The target is the C-terminal domain of a protein annotated as related to MoaD, of molybdopterin cofactor biosynthesis, from Chloroflexota. Its site comprises a helical face with neighbouring loops and strands. The binder was a 117-residue nanobody.

Target sequence: MDADRTSVRLSLRGIGAWLVTAYLTELGGQEMEPGLVVGDGWQARVAAGEPVNIGAIRLGVTGVEFSGPAAAIAAARAAFEKKALRAGG

Starting nanobody: EVQLVESGGGLVQPGGSLRLSCAASGGTLSGYDVGWFRQAPGKEREFVAAIIANPGGTAYADSVKGRFTISADNSKNTAYLQMNSLKPEDTAVYYCAKFDGSNSADWGQGTLVTVSS

Backbone model:
Amino acid sequence: MDADRTSVRLSLRGIGAWLVTAYLTELGGQEMEPGLVVGDGWQARVAAGEPVNIGAIRLGVTGVEFSGPAAAIAAARAAFEKKALRAGG
Amino acid sequence: EVQLVESGGGLVQPGGSLRLSCAASGGTLSGYDVGWFRQAPGKEREFVAAIIANPGGTAYADSVKGRFTISADNSKNTAYLQMNSLKPEDTAVYYCAKFDGSNSADWGQGTLVTVSS
Repeated sequence: MDADRTSVRLSLRGIGAWLVTAYLTELGGQEMEPGLVVGDGWQARVAAGEPVNIGAIRLGVTGVEFSGPAAAIAAARAAFEKKALRAGG
Repeated sequence: EVQLVESGGGLVQPGGSLRLSCAASGGTLSGYDVGWFRQAPGKEREFVAAIIANPGGTAYADSVKGRFTISADNSKNTAYLQMNSLKPEDTAVYYCAKFDGSNSADWGQGTLVTVSS
């Protein structure tokens, strides 16, 4: 294990765990078990969290925990966020 | 409880178009995420397109962007996938799915799309 391994947690509103998983597999990840996607140098644990209310709208929340070397996580996050921003988020 | 029935598949030449339907009964599609997935022989099922219920919007796999359009008609309780500029690599069984907020899905039986000369 090198000294730059880390874990990064995100909380995403307005996107379901199923779609987060779909985006991660599109990036080259493989779902090894429900909620665990493993990519090149990184892994991500995806789980639905508690919904939040914003005015009259109830938004789903998805938690994502990336693990791995910091550079691998940064690259995976950048690619993932590019997909998720196109969904209006 | 909800049942999804896909239809509209068939044989089409490369460059052609098809429109798939996903009719729901026993529950509504409105208010839920709806997705289309596909599975070619010997391959894993892959994401194609989605309608996001909250906050709204659509999403597409990179391989189909600009060619496929997902839509819904809530009055008919039906989702659609318009597929244009079809390629042989689009050949697959297409499934629709309704995600009920628990990340559990109800799946249809699938409709076969074959793109071949």

Residues are numbered sequentially along each chain, without an antibody numbering scheme. Nothing was measured in a lab: all structures and effects were computed.

In the starting model, binder Asp33, Phe37, Phe47, Ala50 and Phe99 surrounded target Trp18, while binder Phe47, Ile52 and Ala59 met target Leu19. Each design was compared with the template, the best sequence up to that point, initially the starting nanobody.

## Design 1

D33F+F99V was predicted to be strongly deleterious. In the template, Asp33 of CDR1 hydrogen-bonded to target Trp18, and Phe99 of CDR3 lay against the same residue. Phenylalanine cannot accept that bond, and valine offers less surface than a ring. The variant could not be placed reliably, so these explanations remained inferences.

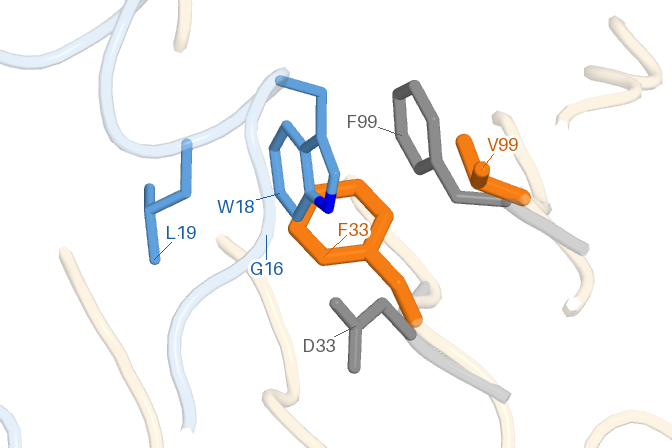
D33F+F99V overlaid on the template pose near target Gly16, Trp18 and Leu19, with old side chains gray, new ones orange and target residues blue. These views use one predicted model apiece and draw its polar contacts as dashes; the description keeps to bonds found in a majority of the models.

## Design 2

I52S+F99L was predicted to destabilize the complex severely. Binder Ile52, in CDR2, had covered target Leu19, a nonpolar surface poorly suited to a small, polar serine. Leucine also removed the binder's aromatic ring beside target Trp18. No dependable binding geometry emerged to show which loss mattered more.

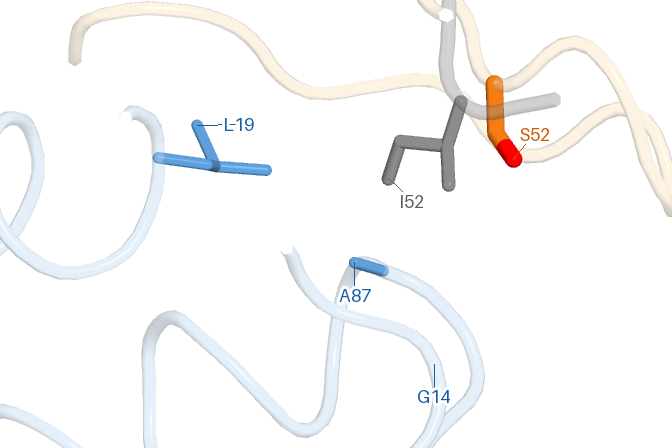
I52S superimposed on the template pose, with target Gly14, Leu19 and Ala87.

## Design 3

I52L+F99E was predicted to be highly deleterious, and its position on the target was uncertain. Leucine kept binder position 52 hydrophobic for target Leu19, though with different branching. Glutamate put a charge where Phe99 had met target Trp18, plausibly the costlier change because burying a carboxylate strips away its water.

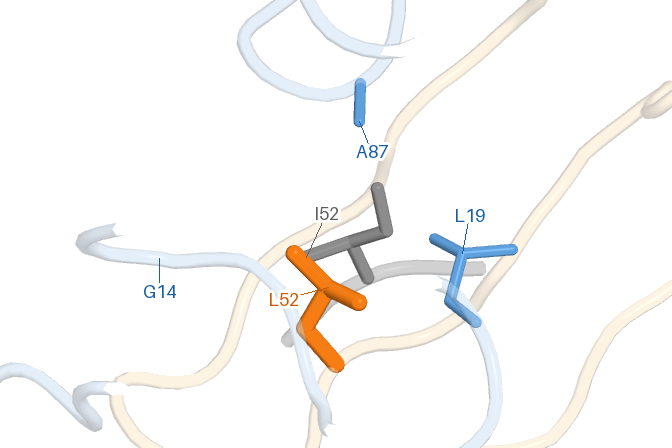
I52L beside target Gly14, Leu19 and Ala87.

## Design 4

G57Y+T58V was predicted to stabilize the complex and became the template. Binder Gly57, in CDR2, had made no lasting contact. Tyr57 hydrogen-bonded to the backbone of target Gly14 and rested against target Arg86, a natural pairing of a flat ring with arginine. Binder Thr58 had grazed target Ala87, whereas Val58 had no regular partner.

Elsewhere, binder Ile52 gained contact with target Trp18, and binder Ala59 loosened from target Leu19. The contacts pointed toward tyrosine, but the changes were not tested separately.

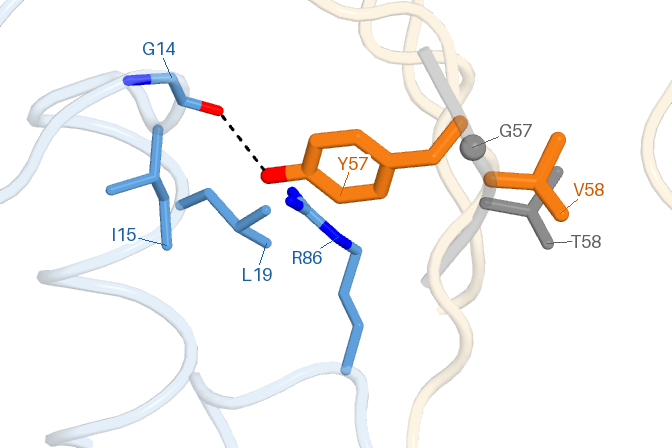
G57Y+T58V near target Gly14, Ile15, Leu19 and Arg86.

## Design 5

G35A+N103R was predicted to be beneficial, and both changes joined the template. Binder Gly35, in CDR1, had lacked a stable contact; alanine added a methyl group against target Trp18, perhaps filling a small gap. In CDR3, Asn103 had only brushed target Ala17 and Trp18, and Arg103 just as lightly reached target Gly35, Val46 and Ala47. Those faint contacts left arginine's contribution unexplained.

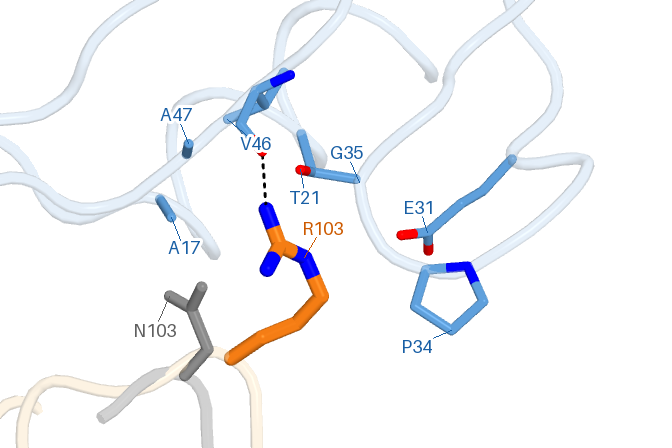
N103R among target Ala17, Thr21, Gly35, Val46 and Ala47.

## Design 6

For P55V+Y57D, the prediction was a large destabilization. Binder Pro55 had sat against target Gly14 and Leu59, but valine met target Gly89 instead. Asp57 lost the tyrosine's contacts with target Gly14 and Arg86 and only skimmed target residues 87 to 89. Binder Ile52 left target Trp18, while binder Arg103 gained a hydrogen bond to target Thr21. Removing both a rigid proline and a large ring may have unseated CDR2.

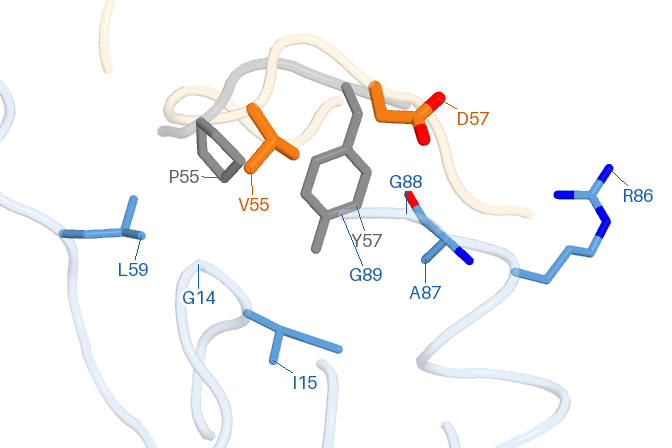
P55V+Y57D with target Gly14, Leu59, Arg86 and Gly89.

## Design 7

Y57G+R103N, which restored two starting residues, was predicted to be deleterious. Binder Gly57 gave up the hold on target Gly14 and Arg86, and binder Ile52 again lost target Trp18. Binder Asn103 made more definite contacts than arginine had, touching target Ala17 and hydrogen-bonding to target Thr21 and the Trp18 backbone. These evidently did not compensate, consistent with a useful role for Tyr57.

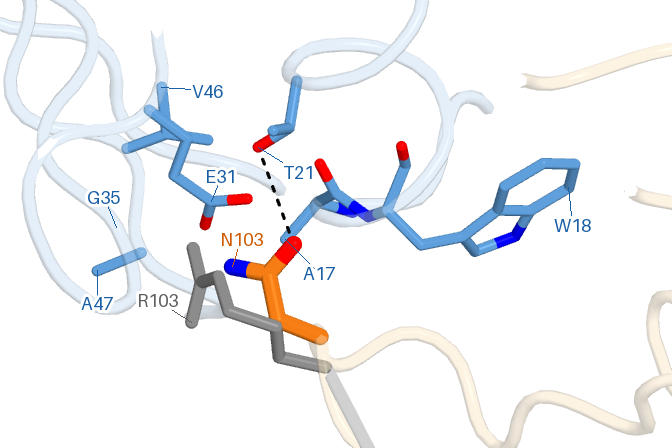
R103N near target Ala17, Trp18, Thr21 and Val46.

## Design 8

N54W+R103Y was predicted to destabilize the complex greatly. Binder Asn54, in CDR2, had been at the fringe of target Gly14, Arg58 and Leu59; tryptophan settled against target Ile57 and Leu59. Binder Tyr103 replaced arginine's faint contacts by lying against target Ala17, Trp18, Thr21 and Gly35, with hydrogen bonds to Thr21 and the Val46 backbone. These richer contacts did not explain the outcome, a reminder that touching more of a target need not improve a design.

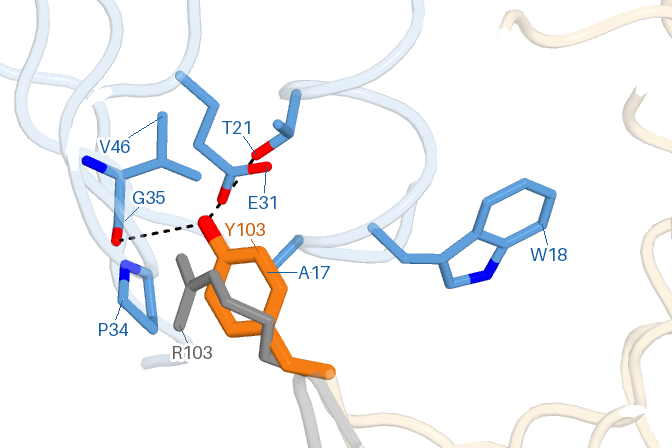
R103Y among target Ala17, Trp18, Thr21, Gly35 and Val46.

## Design 9

I52L+R103N was predicted to be deleterious. Binder Leu52 retained isoleucine's partners, target Trp18 and Leu19, and binder Asn103 only grazed target Ala17 and Trp18. However, the nanobody shifted. Its Pro55 left target Gly14 and Leu59, and its Asn54 moved against Gly14. Binder Tyr57 traded its hydrogen bond to Gly14 for one to the target Ala84 backbone and also met target Ile15. Isoleucine's branching may help position CDR2.

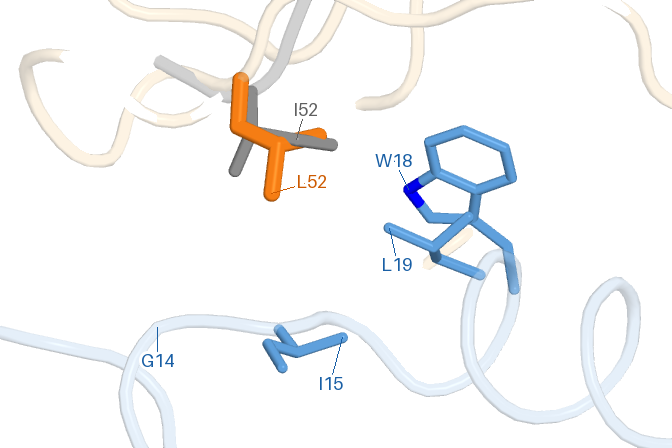
I52L with target Gly14, Ile15, Trp18 and Leu19.

## Design 10

A strongly deleterious effect was predicted for P55G+F99L. Glycine removed the binder proline that had met target Gly14 and Leu59, probably making CDR2 more flexible. Leucine, though hydrophobic, lacked the flat face Phe99 had offered target Trp18. With no trustworthy model of the complex, neither explanation could be checked.

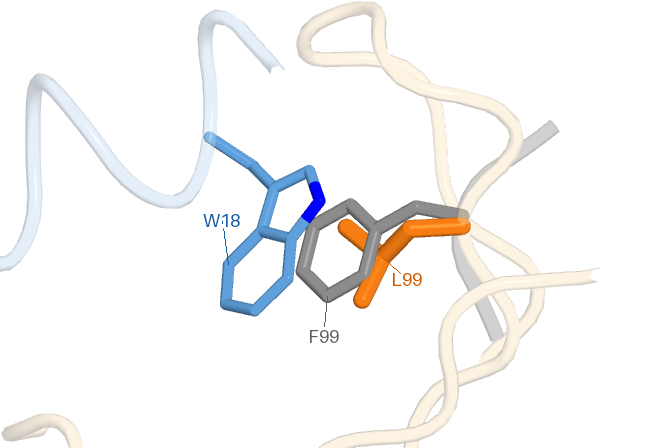
F99L beside target Trp18.

## Design 11

A35N+A50T was predicted to destabilize the complex severely. Both binder alanines, in CDR1 and CDR2 respectively, had touched target Trp18. Larger, more polar side chains may have crowded its indole ring or buried unpaired polar groups, although the variant found no convincing placement.

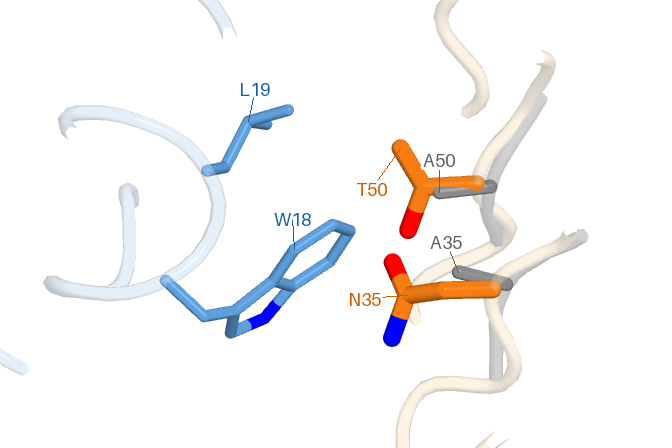
A35N+A50T overlaid on the template pose, with target Trp18 and Leu19.

## Design 12

I52F+A59W was predicted to be highly deleterious. Binder Phe52 kept contact with target Trp18 and Leu19 and added Gly16. Binder Ala59, in CDR2, had been marginal to target Leu19 and Tyr23. Tryptophan spread across target Gly14, Ile15, Leu19, Ala87 and Gly88, hydrogen-bonding to Tyr23 and the Ala87 backbone.

The nanobody moved, and although its Tyr57 now lay against target Gly14, its Pro55 lost that residue. Binder Phe47 left target Ala22, and binder Asp62 lost its backbone hydrogen bond with target Glu26. The added bulk may have levered the framework away.

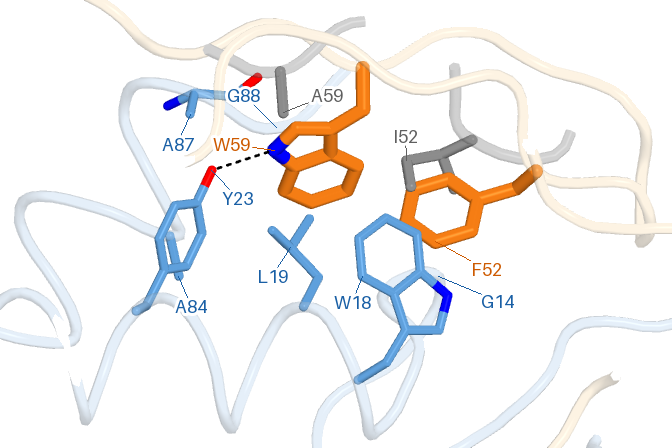
I52F+A59W near target Gly14, Trp18, Leu19, Tyr23 and Ala87.

## Design 13

G56D+F99H was predicted to destabilize the complex sharply, leaving no credible bound arrangement. Binder Gly56 had no persistent target contact, but its backbone freedom may have served the CDR2 turn. Histidine kept a ring at binder position 99, though a smaller, more polar one than the phenylalanine that had met target Trp18.

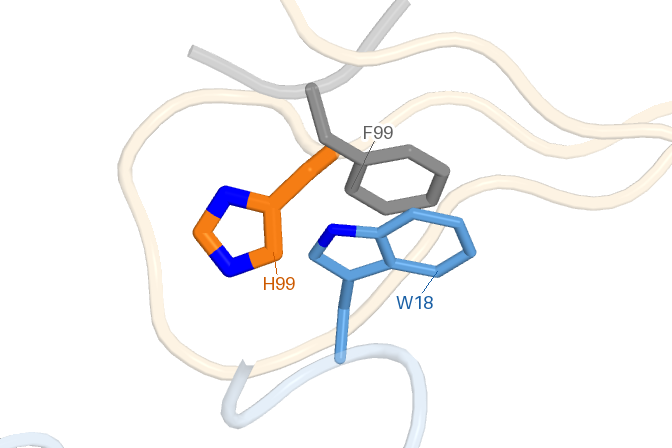
F99H beside target Trp18.

## Design 14

I52L+G101L was predicted to be strongly deleterious. Binder Leu52 kept target Leu19 but lost Trp18. In CDR3, Leu101 reached target Pro51, where glycine had made no regular contact. As in design 9, binder Pro55 left target Gly14 and Leu59, and binder Tyr57 lost its hydrogen bond to Gly14. The recurrence suggested that their shared change, I52L, disturbed CDR2.

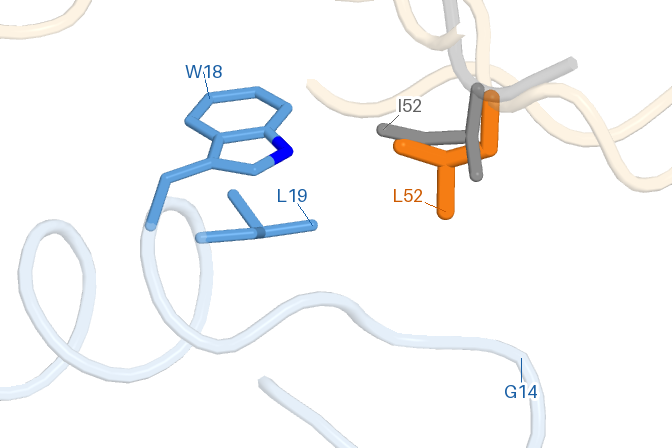
I52L near target Gly14, Trp18 and Leu19.

## Design 15

With D33Q+N54T, a large destabilization was predicted, and the binding geometry was unresolved. Binder Asp33 had touched and hydrogen-bonded to target Trp18; glutamine is longer and uncharged, so it may have fitted the indole less well. Threonine replaced binder Asn54, whose contacts with target Gly14, Arg58 and Leu59 had been slight, and could have altered the loop's shape.

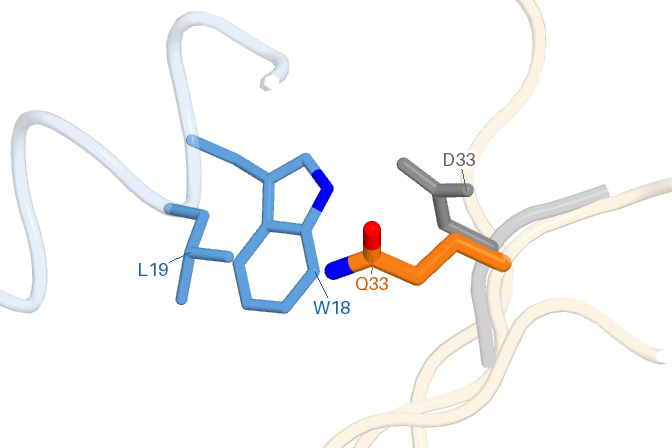
D33Q superimposed on the template pose, with target Trp18 and Leu19.

## Design 16

D33N+A35L was predicted to be severely deleterious. Both binder positions had contacted target Trp18. Asparagine preserves aspartate's shape but is a weaker hydrogen-bond acceptor, and leucine needs much more room than alanine. Either could have spoiled the pocket, but no reliable complex was obtained to distinguish them.

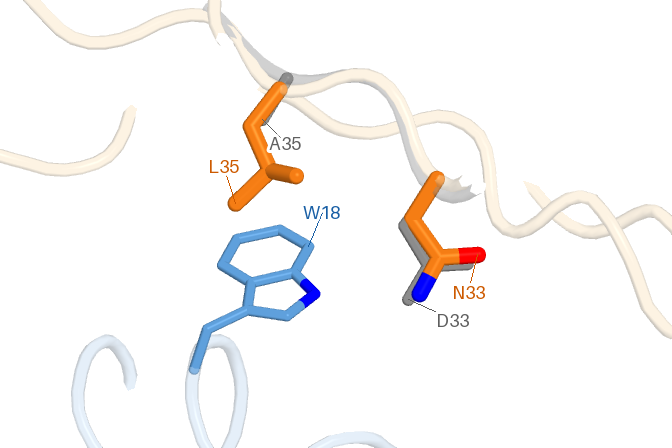
D33N+A35L overlaid on the template pose beside target Trp18.

## Design 17

F99V+G101W was predicted to destabilize the complex greatly, and the variant had no well-defined placement. Valine removed the binder's ring from beside target Trp18. A tryptophan at nearby binder position 101, previously without a lasting contact, did not make up for it and may itself have strained CDR3.

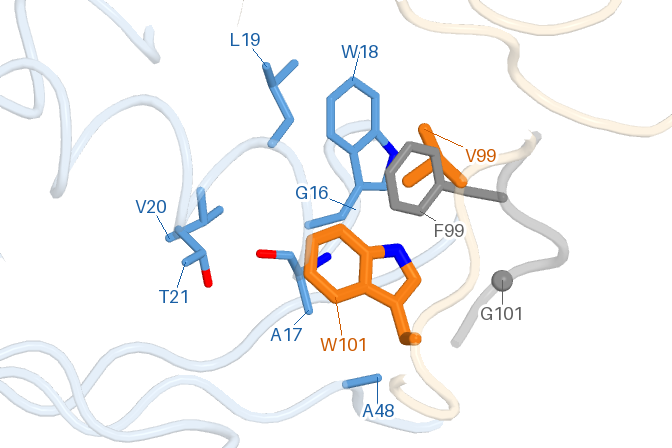
F99V+G101W superimposed on the template pose near target Ala17, Trp18, Thr21 and Ala48.

## What the target wants from a binder

The best was design 5, carrying G35A+G57Y+T58V+N103R. It was predicted to be far more favorable than the start, with moderate confidence in its interface.

Final nanobody: EVQLVESGGGLVQPGGSLRLSCAASGGTLSGYDVAWFRQAPGKEREFVAAIIANPGYVAYADSVKGRFTISADNSKNTAYLQMNSLKPEDTAVYYCAKFDGSRSADWGQGTLVTVSS

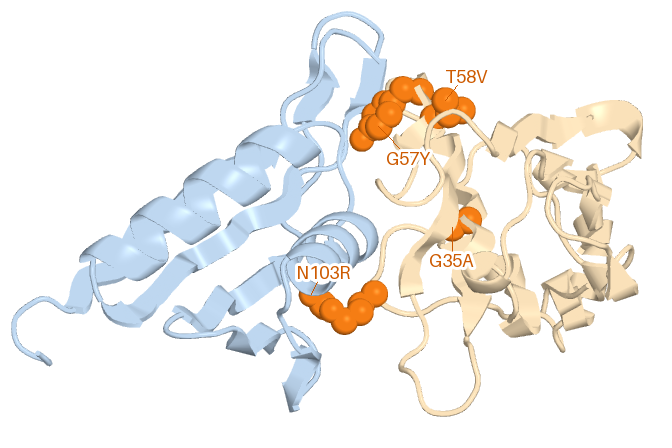
The final complex, with the target pale blue, the binder pale orange and side chains that differ from the start as orange spheres.

The predictions favored a close-fitting pocket for target Trp18. The binder supplied a hydrogen-bond acceptor at Asp33, aromatic walls at Phe37, Phe47 and Phe99, and small nonpolar residues at Ala35 and Ala50. Binder Ile52 spanned target Trp18 and Leu19, with Phe47 also covering target Leu19 and Ala22.

Beside this pocket, the models favored a rigid binder Pro55 against target Gly14 and Leu59, and an aromatic, hydrogen-bonding Tyr57 against target Gly14 and Arg86. Framework Asp62 formed a salt bridge with target Lys83, but was never varied. Binder Val58 and Arg103 were retained without a clear contact-based explanation.

Because changes came in pairs, these preferences remained inferences. The predictions argued against replacing binder Asp33, Ile52, Pro55 or Phe99, enlarging the alanines at 35 and 50, or adding bulk at 54, 59 or 101 simply to gain contacts.